Client: What surface does my binder cover? The target is bacterial dTDP-4-dehydrorhamnose 3,5-epimerase: MRIEQTLFPDVIKIIPTVYFDDRGFFYESFKGPLLKDAGLVSEFVQDNHSFSKKNVLRGMHFQKGQTKLINVISGVIFDVFVDIRKDSKTFGKWQGVILDGQKKEILLIPDGFAHGFYVLSDEAHLVYKVSSVYDPYMEKSFRYDDPFVSIQWPEGEKILSQRDQSNLSLKQVVL

The starting design is a 69-residue minibinder: DDLRDRLYRDARRLSIEYAEENGYEGLYAAARRLVRDLRRRYGLSSDDENTVFLFNYAQVVIVQYALDR

Predicted starting complex, target first:
Amino acid sequence: MRIEQTLFPDVIKIIPTVYFDDRGFFYESFKGPLLKDAGLVSEFVQDNHSFSKKNVLRGMHFQKGQTKLINVISGVIFDVFVDIRKDSKTFGKWQGVILDGQKKEILLIPDGFAHGFYVLSDEAHLVYKVSSVYDPYMEKSFRYDDPFVSIQWPEGEKILSQRDQSNLSLKQVVL
Amino acid sequence: DDLRDRLYRDARRLSIEYAEENGYEGLYAAARRLVRDLRRRYGLSSDDENTVFLFNYAQVVIVQYALDR
């Protein structure tokens, strides 16, 4: 297992060791004690699975105290995280990364960052772990096209849920 | 045309040229090379904000073009 930093030191990519033979591949997609011993997260308590078609955009979502571990099982997405820590020098700054299910790259997004993604492939299956159970009173969202954050999403149609079409600005939600 | 507009037009053109020949094989290395060549052409430093965003942009254009054809 190898760890790479992103633009933000606390948001990391985890690159597992993949074992291939004539039957296919095997890798450990999650090993809790390894992440805990590395000081990255103590526990994940809930798994979520999403299936999304091409041009689906989900985001931007965050829940205070929640760390996410993102694994694209199949498909290719543009995954985005935004610093929403109001006292941060980089508040409102973002980075996008390509996550390709065939590359097995796993993304850890700690508390303090909002998350969203856009599907580039025909389909995408994501499995992601969260360190706290979904709480509708704690989970917040802001609009994907927030003019302050100004995420440069890929060109193309954007297919959003009714909720994500109606999100407020980041500053309205956090400040 | 300001510098940012020229950079993105060149990045898009070169990314599509790459994708036409290669799909998105070698994505990371191709995007790094493309940005390095644009940095040299326009005299940009490695710390320039355009360099970071151009790298992400090139990857997206290569992947999106390759997947859509």

Consultant: Mainly through its third helix, it covers a hydrophobic patch formed by the target's V76, F78, W94, I98 and L120, bordered by loop residues K54, Q152, P154 and E155. All structures and binding outcomes here are computed, not measured. Each round edits the template, the best binder so far.

Client: Take V52M+F53L. In helix 3, V52 has no lasting contact and F53 rests on target W94. Does this hurt binding?

Consultant: No, it is predicted to help, and becomes the template. M52 reaches target L7, while L53 keeps W94 and adds a backbone hydrogen bond to Q152, which binder Y8 releases. Longer reach at 52 or less bulk at 53 could be responsible.

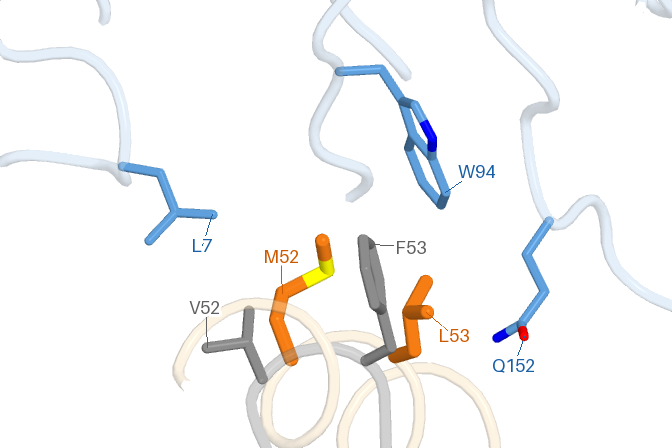
V52M+F53L beside target L7, W94 and Q152, with old side chains gray, new ones orange and target residues blue. The close-ups each come from a single predicted structure, whose polar contacts are dashed; the text goes by what most predictions agree on, which may be fewer bonds.

Client: V63 touches target L120, and Q64 hydrogen-bonds to the target's E155 backbone. Quick check on V63T+Q64H: gain, loss, or wash?

Consultant: A large predicted loss. T63 meets I98 and L120, but H64 only grazes L120 and E155. A hydroxyl on a greasy patch and a missing hydrogen bond may both cost something.

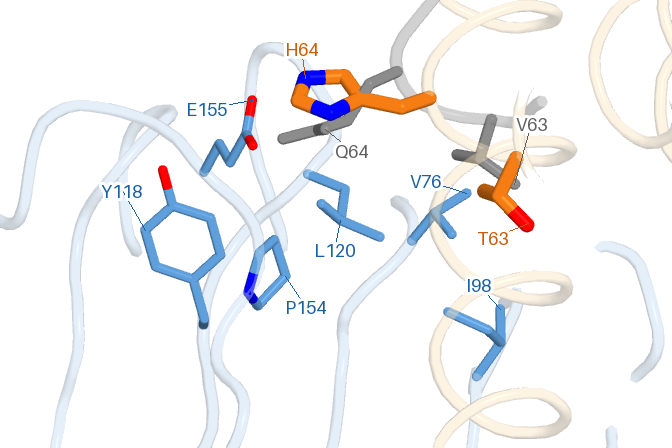
V63T+Q64H near target I98, L120 and E155.

Client: N56, in helix 3, lies against target F78, and terminal R69 is free. Would N56Q+R69Q hurt the grip?

Consultant: No, the modelled grip improves, so both carry forward. Q56 spans target W94, Q95 and G96, hydrogen-bonding to the G96 backbone, and binder Y8 regains Q152. Q69 stays free, so the longer side chain at 56 is the likelier contributor.

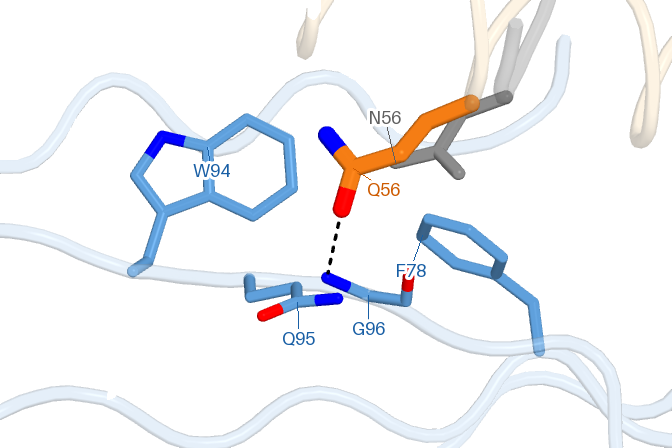
N56Q with target F78, W94, Q95 and G96.

Client: Loop residue Y24 hydrogen-bonds to target D100, and L53 contacts target W94 and Q152. Tag Y24Q+L53V: better, worse, or tie.

Consultant: Worse, by prediction. Q24 only brushes D100, and V53 keeps both neighbours but loses the backbone hydrogen bond. Both replacements may be too short.

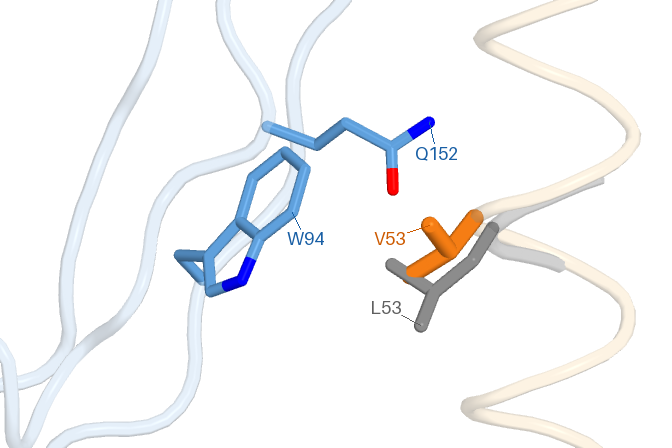
L53V beside target W94 and Q152.

Client: Y24 and Q64 hydrogen-bond to target D100 and E155, respectively. How does Y24F+Q64S alter the interaction?

Consultant: The predicted interaction is greatly diminished. Both bonds vanish, plausibly because phenylalanine lacks the hydroxyl and serine the reach. Binder R12 also loses its salt bridge to E155.

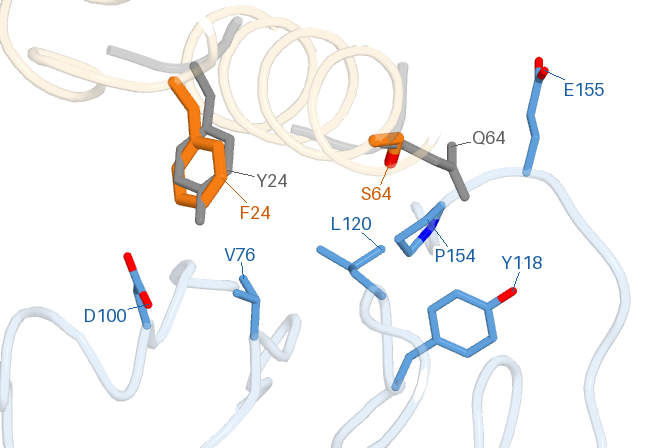
Y24F+Q64S near target D100, L120 and E155.

Client: Q56 lies along target W94 to G96, and V63 against target I98 and L120. Does Q56N+V63Y weaken binding?

Consultant: Yes, sharply, in the prediction. N56 keeps the G96 hydrogen bond and Y63 adds target V76, but the binder shifts and loses bonds to Q152 and E155. The bulky ring may be displacing it.

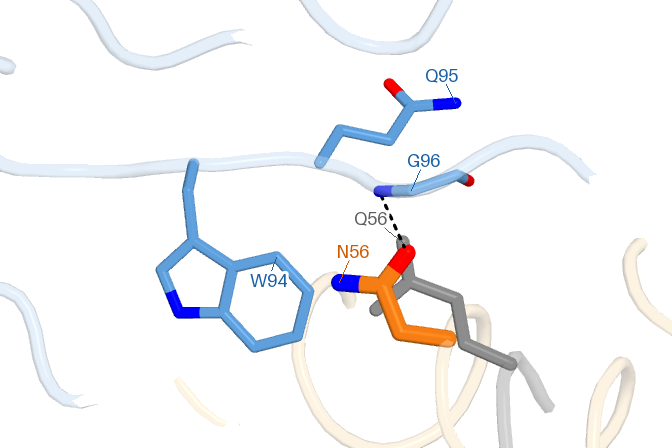
Q56N beside target W94, Q95 and G96.

Client: Q56 hydrogen-bonds to target G96, and L67, late in helix 3, covers target V76, L120 and S121. Does Q56M+L67V hurt?

Consultant: Yes, it is expected to. M56 covers the same stretch as glutamine without the hydrogen bond, and V67 merely skims L120. Valine probably leaves that end of the patch underfilled.

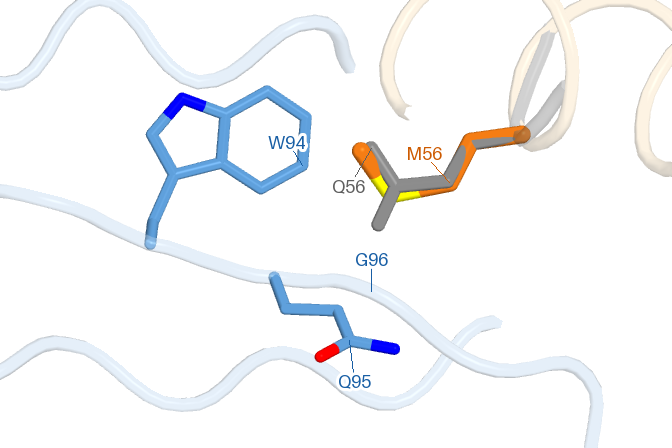
Q56M against target W94, Q95 and G96.

Client: Y28, in helix 2, has no regular partner, while V63 meets target I98 and L120. Is Y28I+V63F a gain, loss, or wash?

Consultant: A heavy computed loss. The binder has no reliable placement, so there are no contacts to interpret. Crowding by a ring at 63 is a possibility.

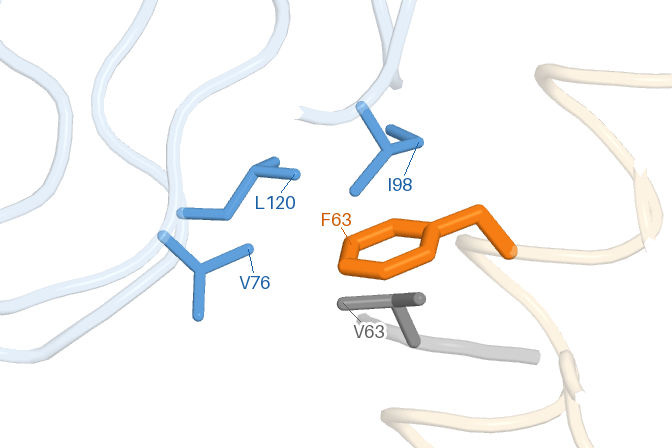
V63F with target V76, I98 and L120.

Client: Would Y28F+Q56T hurt the grip? Again, Y28 is free and Q56 spans target W94 to G96.

Consultant: No, predicted binding holds about steady, and the template stays. F28 grazes target K13, and T56 settles on target F78, giving up G96. That hydrogen bond appears dispensable.

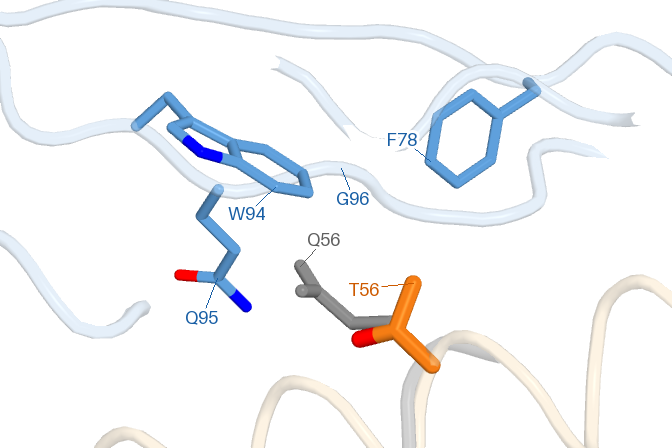
Q56T among target F78, W94, Q95 and G96.

Client: V63 sits on target I98 and L120, and Q64 bonds to target E155. Is V63A+Q64M better, worse, or a tie?

Consultant: Far worse, as modelled. A63 hardly reaches its partners, while M64 lies on target L120 and P154 without the hydrogen bond. The added nonpolar contact seemingly cannot repay those losses.

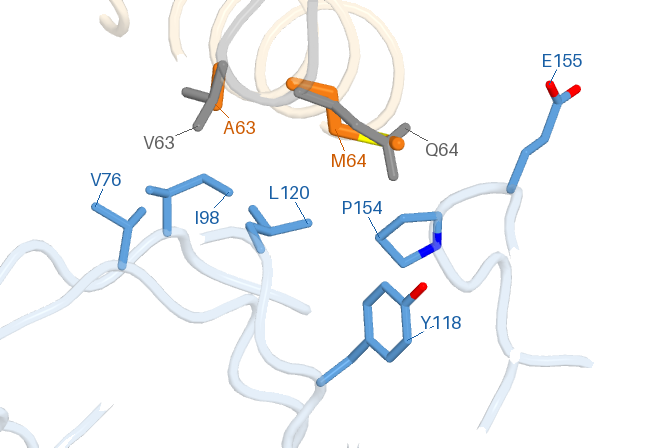
V63A+Q64M near target I98, L120, P154 and E155.

Client: What does Y24K+Q64M do to the interaction? It replaces the hydrogen-bond partners of target D100 and E155.

Consultant: It greatly diminishes the predicted interaction, leaving no trustworthy binding position. Lysine could in principle pair with D100, but methionine cannot replace glutamine's hydrogen bond, which may matter more.

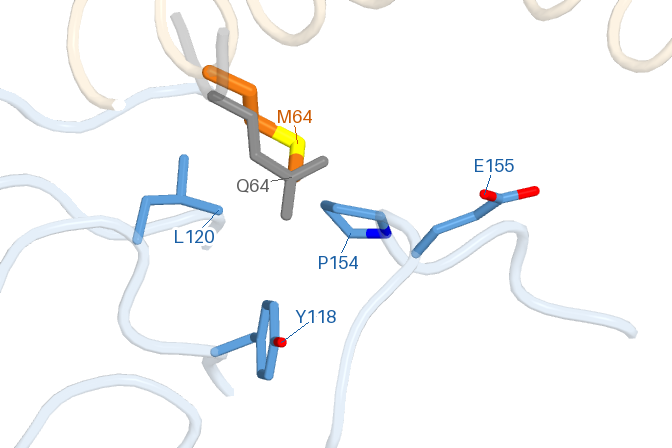
Q64M with target Y118, L120, P154 and E155.

Client: R12, in helix 1, forms a salt bridge with target E155, and V63 touches target I98 and L120. Does R12M+V63L weaken binding?

Consultant: Yes, a steep drop is predicted, and the binder's position is uncertain. Methionine removes the charge and leucine may crowd the patch, but their effects cannot be separated.

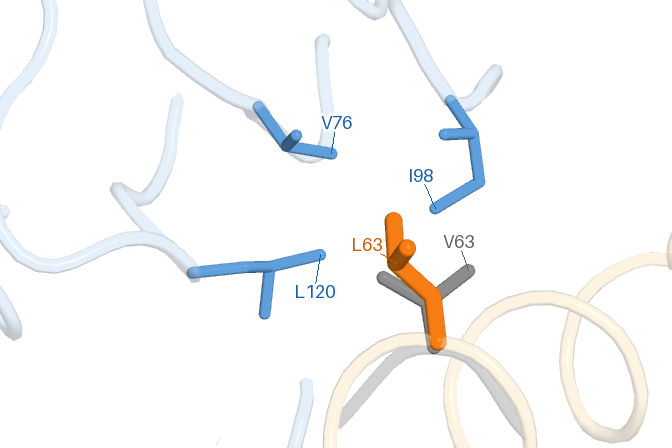
V63L, laid onto the template's pose, near target V76, I98 and L120.

Client: R12 and Q64 both hold target E155. Does R12K+Q64F hurt binding?

Consultant: Yes, severely, by prediction, again with no dependable arrangement. Lysine preserves the charge, so I suspect the ring replacing the amide at 64.

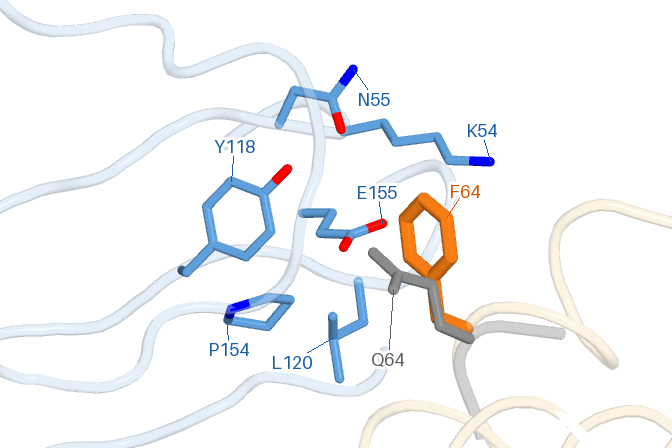
Q64F near target K54, L120, P154 and E155.

Client: R4, in helix 1, hydrogen-bonds to target Q152, and F55, in helix 3, has no partner. R4Q+F55T: gain, loss, or wash?

Consultant: A predicted wash, so the template stands. Neither new residue engages the target, suggesting that R4's bond adds little.

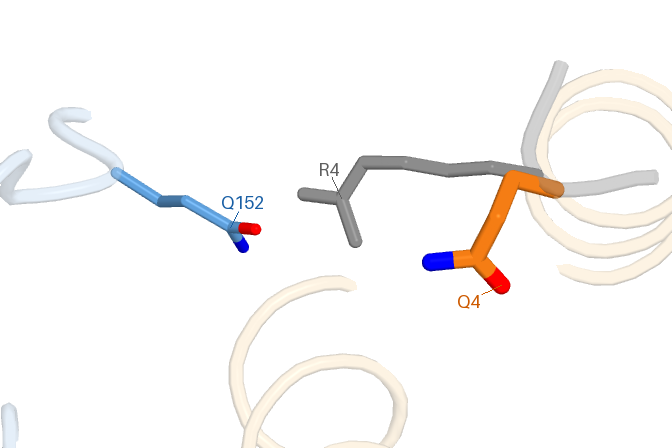
R4Q beside target Q152.

Client: Y28 is still unengaged, and Q56 still bonds to target G96 while covering W94 and Q95. Would Y28E+Q56M hurt the grip?

Consultant: No, it is predicted to improve it, giving a new template. E28 forms a salt bridge with target K13, despite the target's negative E4 nearby. M56 retains the packing, while binder R12 loses its bridge. Since Q56M also appeared in a losing pair, the K13 bridge is an attractive explanation, though unproven.

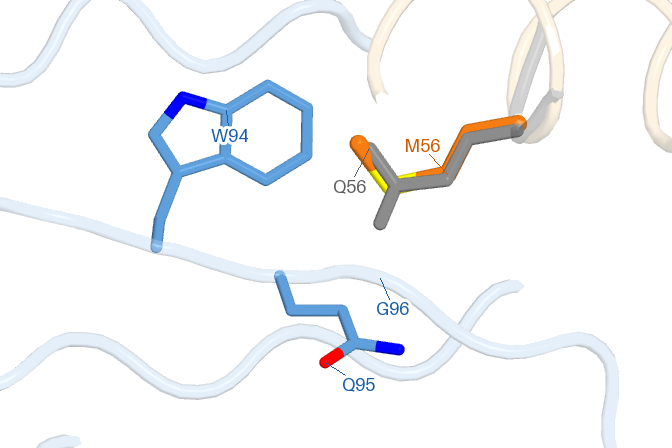
Q56M alongside target W94, Q95 and G96.

Client: In helix 3, V60 contacts target F78 and P154, and D68 pairs with target K54. Tag V60E+D68R: better, worse, or tie.

Consultant: Much worse, as computed. E60 keeps P154 but loses F78, and R68 finds no partner. Putting a charge on the hydrophobic patch and another positive charge near K54 are both likely penalties.

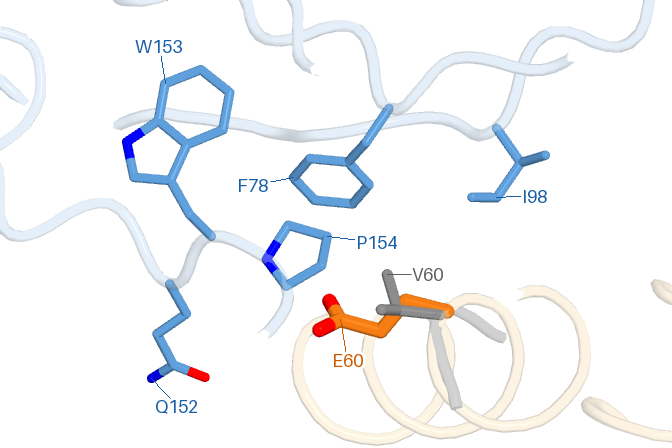
V60E near target F78, I98 and P154.

Client: R12 now only brushes target E155, and L53 holds target W94 and Q152. How does R12Q+L53I alter the interaction?

Consultant: The modelled interaction is strongly diminished. Neither replacement keeps a lasting contact. Isoleucine, like valine, branches close to the backbone, which may fit poorly at 53.

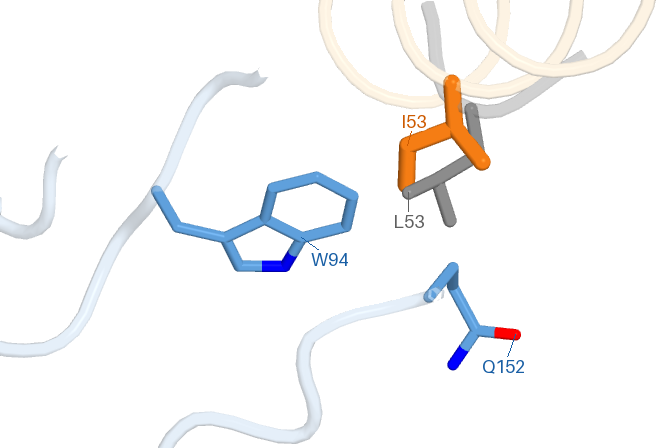
R12Q+L53I's isoleucine beside target W94 and Q152.

Client: L53 meets target W94 and Q152, and V60 meets target F78 and P154. Does L53I+V60L weaken binding?

Consultant: Yes, predicted binding falls. L60 adds target I98 and L120, but I53 only skims its partners and lacks the backbone hydrogen bond. Position 53 may again be responsible, so leucine at 60 remains unsettled.

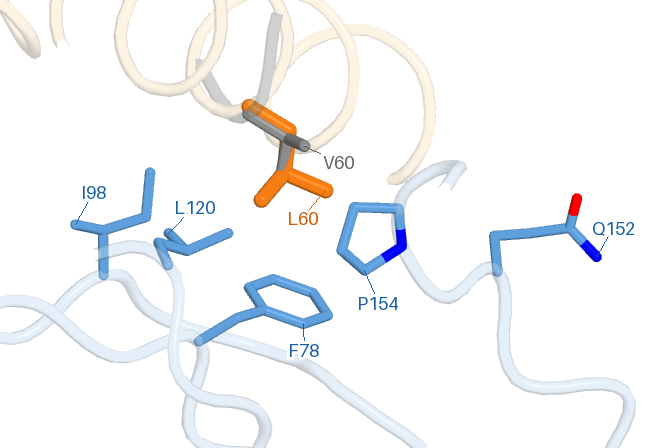
V60L among target F78, I98, L120 and P154.

Client: Which design comes out best overall?

Consultant: The template from Y28E+Q56M, predicted to bind far better than the start, with a confidently modelled interface. Relative to the start, it carries Y28E+V52M+F53L+N56M+R69Q: DDLRDRLYRDARRLSIEYAEENGYEGLEAAARRLVRDLRRRYGLSSDDENTMLLFMYAQVVIVQYALDQ

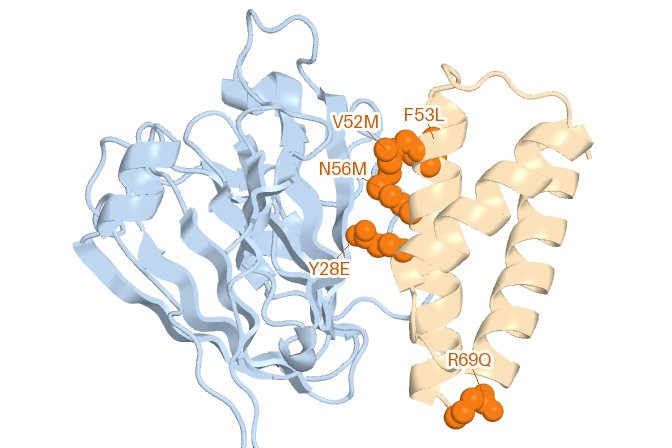
The final complex, with the target pale blue, the binder pale orange and side chains changed from the start as orange spheres.

Client: So what does this target want?

Consultant: The predictions favor a well-fitted hydrophobic face on helix 3: M52 on target L7, L53 on W94, M56 along W94 to G96, V60 on F78 and P154, V63 on I98 and L120, and L67 on V76, L120 and S121. Binder L27 also covers I98, and position 56 tolerates some variety.

Around that face they favor polar partners: binder Q64 for the target's E155 backbone, Y24 for D100, and the acids E28, E49 and D68 for target K13, K93 and K54.

Edits came in pairs, so individual blame is inferred. Still, every variant replacing V63 or Q64 is predicted to be far worse. The predictions also argue against valine or isoleucine at 53, shortening L67, removing Y24's hydroxyl, placing a charge at 60, or reversing the charge at 68.